Nanobody designs against a Phyllobacterium DUF982 protein

A phenylalanine on a strand of the target, a DUF982 domain-containing protein from Phyllobacterium, sits at the centre of this site, its ring surrounded by side chains of the starting nanobody.

Target sequence: MEDKTFSTPVMVSLGAMGLRFVASAWEALECLRNQWPQQEGVEYKRAVRICRDALEGWMSAAKARQAFVKAAQRAGVFVDNSSLK

Starting binder: QVQLQESGGGLVQAGGSLRLSCTTSGFTLSDADSSWFRQAPGEEREFVGAILVRPGRSYYADSVKGRFTISRDNAKNTFYLQMNSLKTEDTAVYYCAAQDVRRPFYSGNFYWGQGTQVTVSS

Here is the predicted structure of the unmutated complex.
Amino acid sequence: MEDKTFSTPVMVSLGAMGLRFVASAWEALECLRNQWPQQEGVEYKRAVRICRDALEGWMSAAKARQAFVKAAQRAGVFVDNSSLK
Amino acid sequence: QVQLQESGGGLVQAGGSLRLSCTTSGFTLSDADSSWFRQAPGEEREFVGAILVRPGRSYYADSVKGRFTISRDNAKNTFYLQMNSLKTEDTAVYYCAAQDVRRPFYSGNFYWGQGTQVTVSS
């Protein structure tokens, strides 16, 4: 299983874990499975599936990044690169 | 106890260069993501660039790509921001930040320095 590196990192804020850079499908899946605030909903399930498919070679890193960003936005953990508090 | 301290800020004319340093202690720099952010008056703090341990690459904001370079010296526990071709819009307080990532399941705190002022005059 090959890790799929993102073209740019995604920044997320994971509660007590604080700010985290996520730069690959493997790291995204780790966050979704182990550190996510709510492991439910359509965007969450899609992100898990697409990140896993990317690691297995069925999906691109770009698609995995897009799915992860959408899940992060829905969960309220996404951090925009142009602003940070 | 984790500490980060920026140095090297100051006043510089547009087109000029500055090198910022971030001296660290309380963690192993080679096991940490190393990053720079900046904040202009009245604006949100924004990402400038980072060296991430995984995948061992540097990333830069589009506004500084090609002009700024991050490097580090693990033996000195110091990482740097080389800023070239400076523009007035680069004026900001620059913050270094680090996060120990050697144990992803035990992700350490994201630590900030106190900031150093960079002022670029026309």

That residue, target Phe21, meets binder Ser35, Phe37, Phe47, Ala50, Leu52 and Phe110. Numbering is sequential along each chain, with no antibody scheme. All structures and binding effects here come from computation, not measurement. Every change is made to the binder, on the best design so far, called the template.

Design 1. Judged against the template, the p.Phe110Val variant's predicted hold on the target is looser. In CDR3, Phe110 lies against target Leu19 and Phe21, while the valine variant cannot be placed reliably. The smaller side chain probably leaves this hydrophobic patch poorly covered.

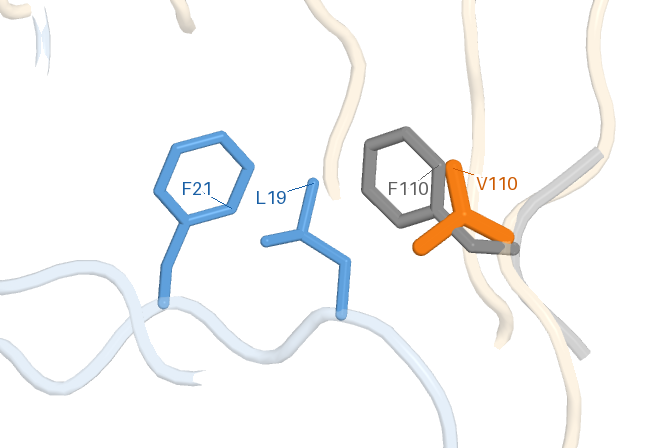
The change p.Phe110Val is overlaid on the template's pose, with the old side chain gray, the new one orange, and target Leu19 and Phe21 blue. The close-ups each come from a single predicted structure, whose polar contacts are dashed; the discussion ignores those that don't recur across predictions.

Design 2. Given p.Gln99Val, predicted binding rises sharply. This CDR3 position trades a hydrogen bond to the target's Leu19 backbone for packing against target Arg20. Binder Phe110 also gains a backbone-to-backbone hydrogen bond with target Met17 and contact with Gly18, suggesting that the compact valine lets the loop settle along the strand. This becomes the template.

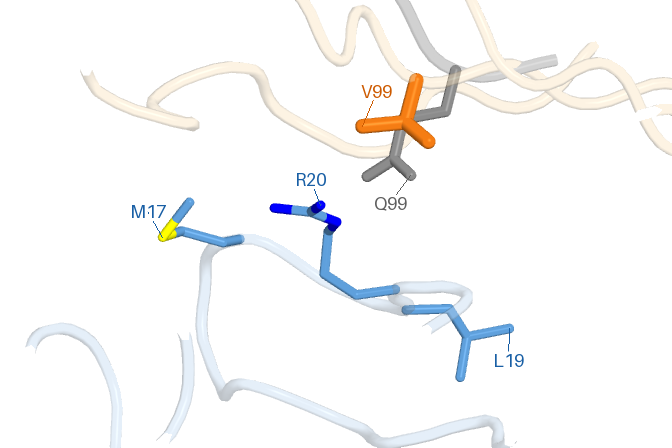
The change p.Gln99Val is shown with target Met17, Leu19 and Arg20.

Design 3. Following p.Pro55Leu + p.Tyr106Gln + p.Ser107Leu, the nanobody is expected to bind far more weakly. In CDR3, Tyr106 rests against target Arg20 and Glu27, hydrogen-bonding to the latter, but glutamine finds no lasting partner. Leu107 only grazes the target, CDR2 position 55 moves from target Thr5 to Ala23, and backbone bonds to target Met17 and Asn81 disappear. No single change can be blamed.

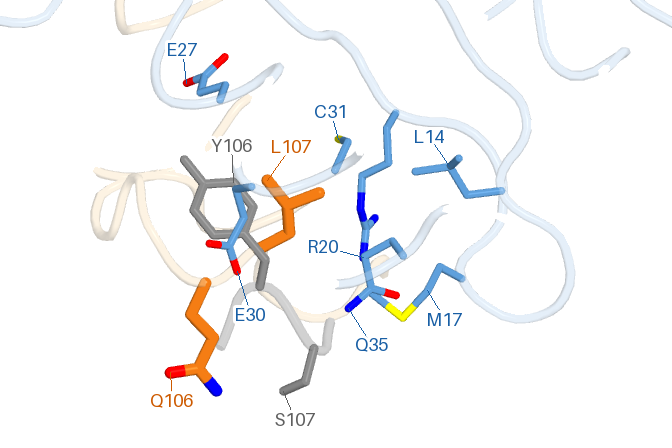
Changes p.Tyr106Gln + p.Ser107Leu appear near target Met17, Arg20 and Glu27.

Design 4. If the binder undergoes p.Tyr106Leu, its complex is predicted to form much less readily. Leucine keeps none of tyrosine's contacts with target Arg20 and Glu27. The binder shifts, losing its contacts through Phe47 to target Asn81 and through Pro55 to target Thr5. In this template, the tyrosine appears to anchor the loop.

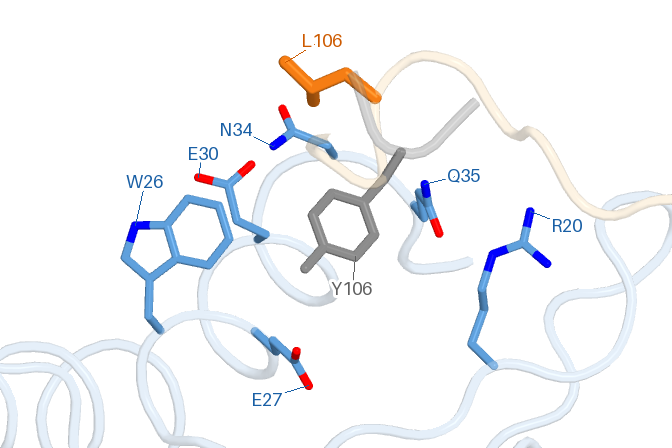
The change p.Tyr106Leu is shown with target Arg20, Glu27 and Glu30.

Design 5. The change under evaluation is p.Ser35Arg, and the result is modelled as a far looser binder. The small CDR1 serine sits against target Phe21, where a long, charged arginine probably has no room. No dependable binding arrangement emerges.

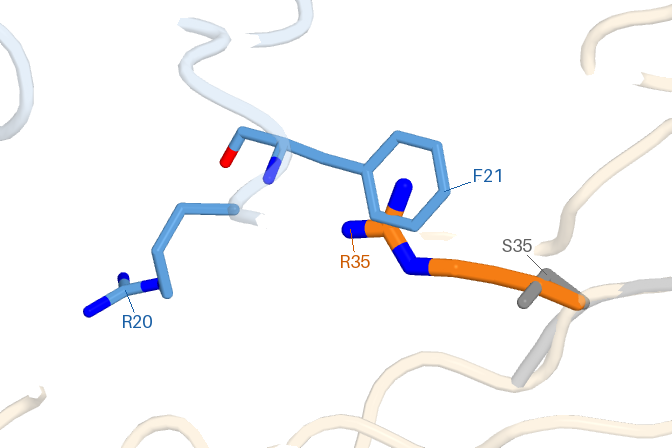
The change p.Ser35Arg is overlaid on the template's pose beside target Arg20 and Phe21.

Design 6. The p.Arg54His + p.Tyr59Phe + p.Ser107Arg form is predicted to grip the target much less tightly. In CDR2, position 54 exchanges a salt bridge with target Glu27 for a hydrogen bond to Asp3, while Phe59 preserves the packing against target Thr8 and Pro9. Position 107 still only brushes target Met17. Backbone bonds to target Met17 and Asn81 are lost, though which change is responsible is unresolved.

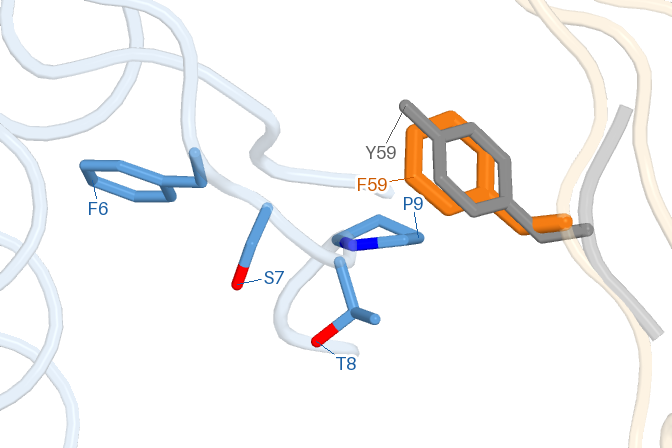
The change p.Tyr59Phe is shown with target Thr8 and Pro9.

Design 7. Against the template, the p.Arg102Ser + p.Tyr106Leu + p.Asn109Leu variant's computed hold is firmer. Leu106 now nestles against target Arg20, Cys31 and Gln35, with a backbone hydrogen bond to Arg20. Leu109 turns a glancing contact with target Met17 into hydrophobic packing, and position 102 has no stable contact before or after. Since p.Tyr106Leu fares badly alone, its fit seems to depend on the accompanying CDR3 changes. All three enter the template.

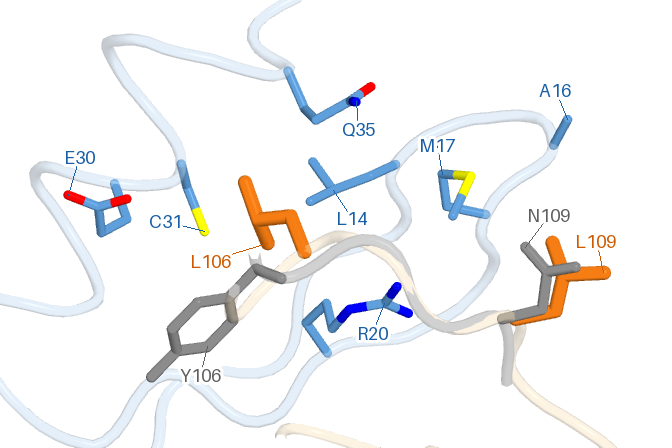
Changes p.Tyr106Leu + p.Asn109Leu appear near target Met17, Arg20, Cys31 and Gln35.

Design 8. Given p.Ser35Arg on the new template, predicted binding drops steeply. Serine's contact with target Phe21 again gives way to an uncertain placement, so the revised CDR3 apparently makes no extra room.

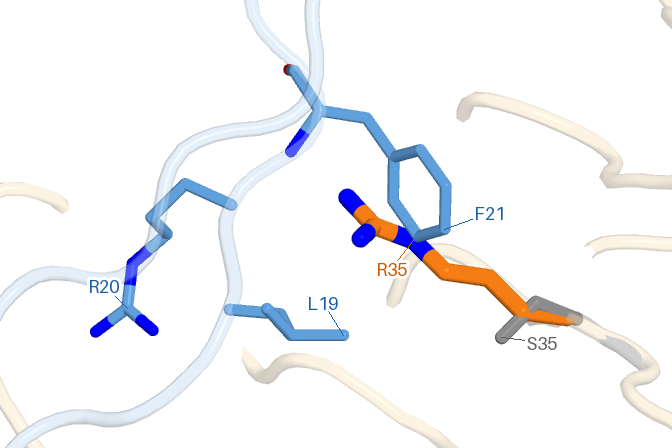
The change p.Ser35Arg is overlaid on the template's pose beside target Leu19, Arg20 and Phe21.

Design 9. Following p.Thr28Asp + p.Val99Gln + p.Ser107Asn, the nanobody is expected to bind far more weakly. Where Val99 skims target Arg20, glutamine restores the hydrogen bond to the target's Leu19 backbone, but binder Ala50 leaves target Phe21 and binder Leu106 leaves target Cys31. Position 28 in CDR1 stays out of steady contact, and position 107 remains marginal.

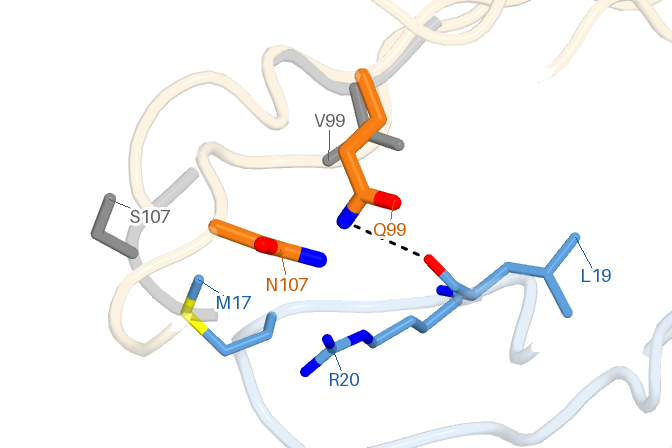
Changes p.Val99Gln + p.Ser107Asn appear near target Met17, Leu19 and Arg20.

Design 10. If the binder undergoes p.Ser107Asn alone, its complex is predicted to form about as readily, and the template stays. Both side chains merely graze target Met17. This points to the other changes in design 9, most plausibly p.Val99Gln, given design 2.

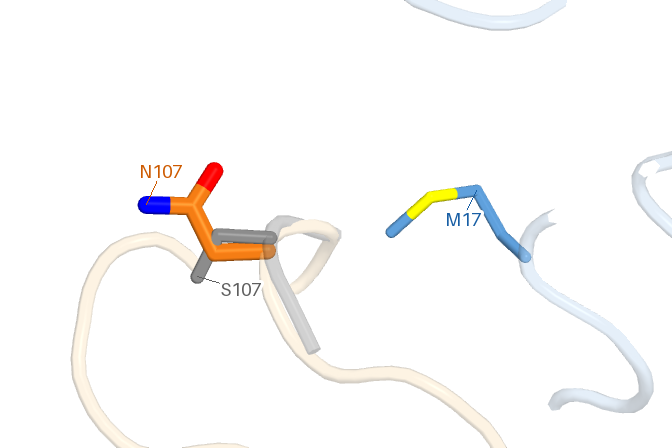
The change p.Ser107Asn is shown with target Met17.

Design 11. Under evaluation is p.Arg54Phe + p.Tyr59Met + p.Leu109Ile, modelled as a looser binder than the template. Phe54 lies against target Asp3 and cannot form arginine's salt bridge to target Glu27. Met59 keeps target Pro9 but loses Thr8, perhaps because a flat ring covers that loop better. Ile109 retains contact with target Met17.

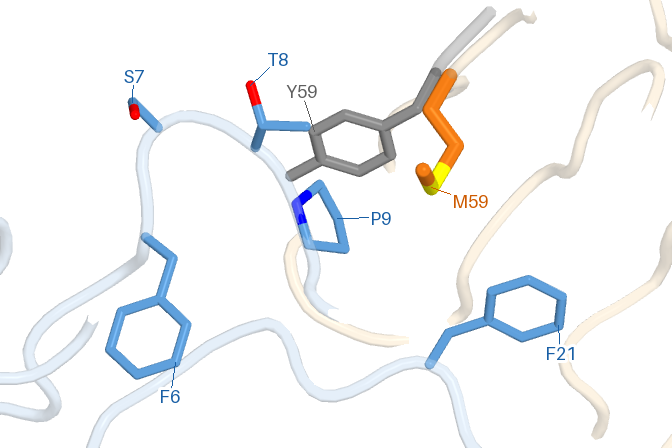
The change p.Tyr59Met is shown with target Thr8, Pro9 and Phe21.

Design 12. The p.Arg57Lys + p.Val99Ile + p.Leu109Glu form is predicted to grip much less tightly. Ile99 reaches target Arg20 and Phe21, and Lys57 in CDR2 just reaches target Thr5. However, Glu109 gives up the packing against target Met17, and binder Phe110 loses its backbone bond there. A carboxylate plausibly suits methionine poorly, although its effect is not isolated.

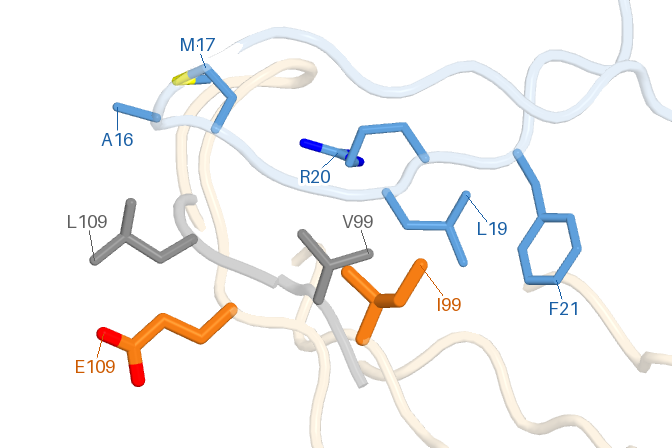
Changes p.Val99Ile + p.Leu109Glu appear near target Met17, Arg20 and Phe21.

Design 13. Judged against the template, the p.Leu109Ile variant's computed hold is neither appreciably firmer nor looser, and leucine stays. Either hydrophobic isomer covers target Met17, so the loss in design 11 probably comes from its CDR2 changes.

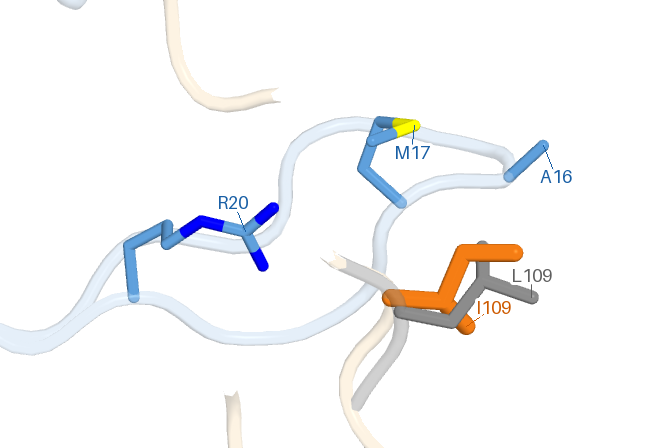
The change p.Leu109Ile is shown with target Ala16, Met17 and Arg20.

Design 14. Given p.Asp33Met, predicted binding drops sharply. Asp33 in CDR1 has only a faint contact with target Phe21, and the variant has no reliable placement. The contacts do not explain so large a loss.

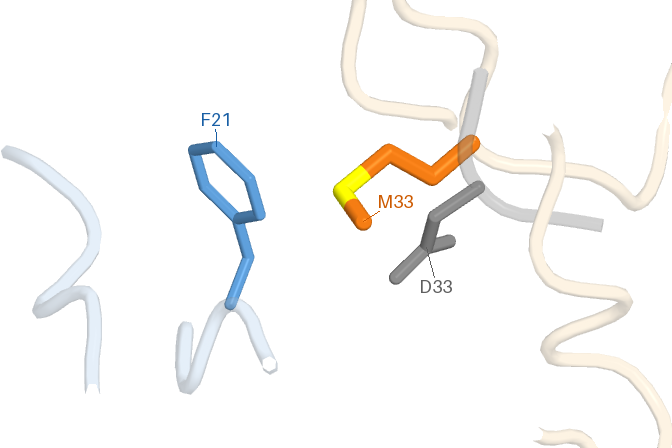
The change p.Asp33Met is overlaid on the template's pose beside target Phe21.

Design 15. Following p.Leu52Val + p.Tyr59Ala + p.Phe110Arg, the nanobody is expected to bind far more weakly. The original residues together cover target Thr8, Pro9, Gly18, Leu19 and Phe21, and the variant cannot be positioned with confidence. Shrinking two and charging the third likely strips away much of the nonpolar interface.

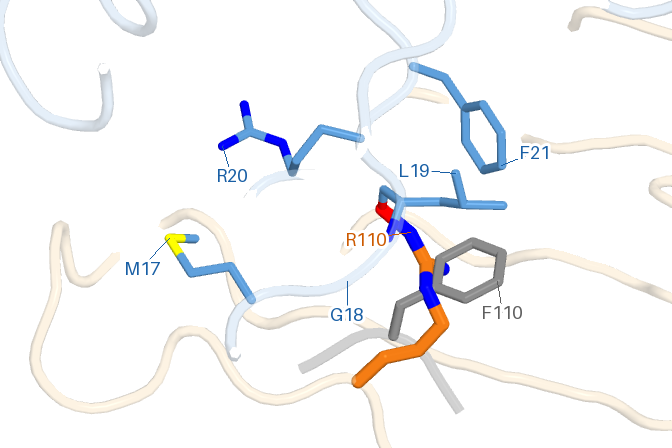
The change p.Phe110Arg is overlaid on the template's pose beside target Met17 through Phe21.

Design 16. If the binder undergoes p.Val101Leu + p.Gly108Ala + p.Leu109Lys, its complex is predicted to form less readily. Within CDR3, position 101 still lacks a stable partner and Ala108 keeps glycine's backbone bond to target Arg20. Lys109 only brushes target Met17, and binder Arg54 loses its salt bridge. As in design 12, charge at 109 is a plausible but unproven cause.

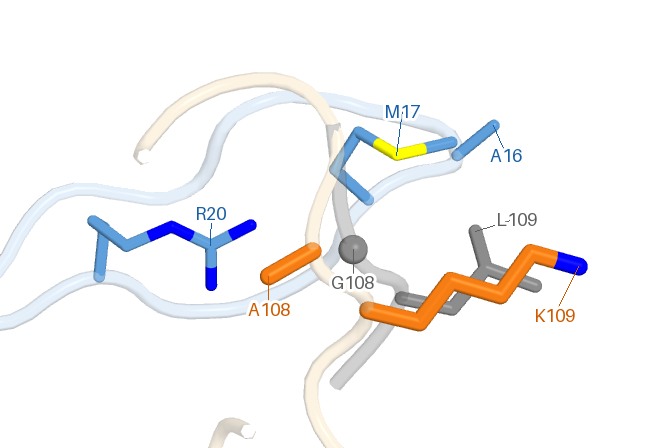
Changes p.Gly108Ala + p.Leu109Lys appear near target Ala16, Met17 and Arg20.

Design 17. The change under evaluation is p.Pro104Gly, and the result is modelled as a tighter binder. Neither residue steadily touches the target, but neighbouring binder Phe105 gains packing against target Phe21 and Val22. Glycine's flexibility may let CDR3 bring that ring inward. The gain comes despite loss of binder Arg54's salt bridge to target Glu27, and the change is kept.

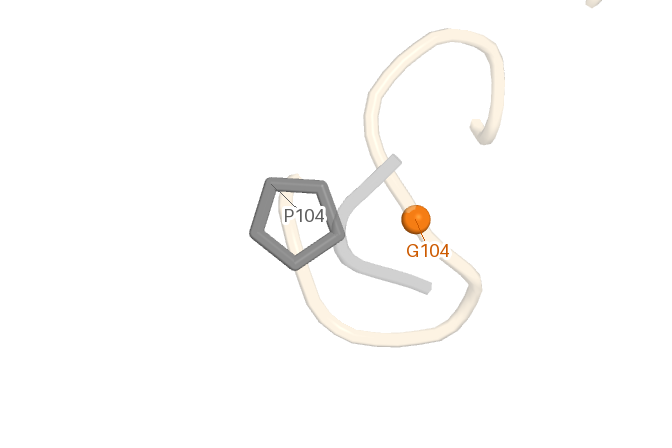
The change p.Pro104Gly is shown with no target residue near enough to draw.

Design 17 is the best overall, with predicted binding far stronger than at the start. It carries p.Gln99Val + p.Arg102Ser + p.Pro104Gly + p.Tyr106Leu + p.Asn109Leu.

Final binder: QVQLQESGGGLVQAGGSLRLSCTTSGFTLSDADSSWFRQAPGEEREFVGAILVRPGRSYYADSVKGRFTISRDNAKNTFYLQMNSLKTEDTAVYYCAAVDVSRGFLSGLFYWGQGTQVTVSS

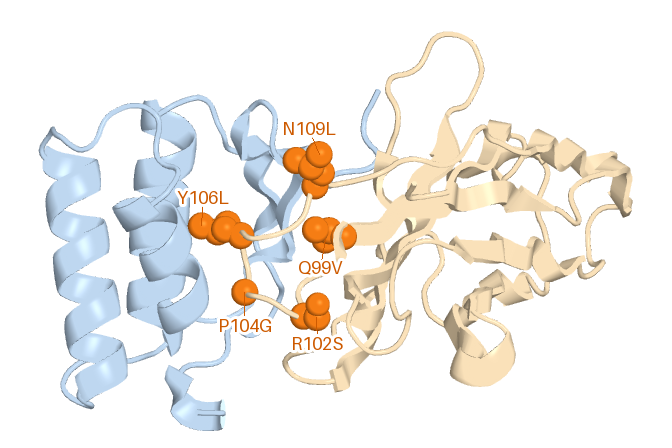
The final complex shows the target in pale blue, the binder in pale orange, and side chains that differ from the start as orange spheres.

The predictions favor a largely hydrophobic cover over the target strand from Met17 to Val22. Around target Phe21, that means a small residue at binder position 35, aromatics at 37, 47 and 105, and aliphatic side chains at 50 and 52, with a ring at 59 over target Thr8 and Pro9. Of these, only position 35 is tested alone.

In CDR3, they favor compact valine at 99, flexible glycine at 104, leucine or isoleucine at 109 against target Met17, and phenylalanine at 110 against target Leu19, supported by backbone hydrogen bonds to target Met17 and Arg20. Leucine at 106 fits against the target helix when introduced with Ser102 and Leu109, but not alone.

They disfavor arginine at 35, methionine at 33, glutamine at 99, valine at 110 and, less certainly, charge at 109. Close packing and backbone pairing along the strand appear to matter more than keeping the salt bridge to target Glu27.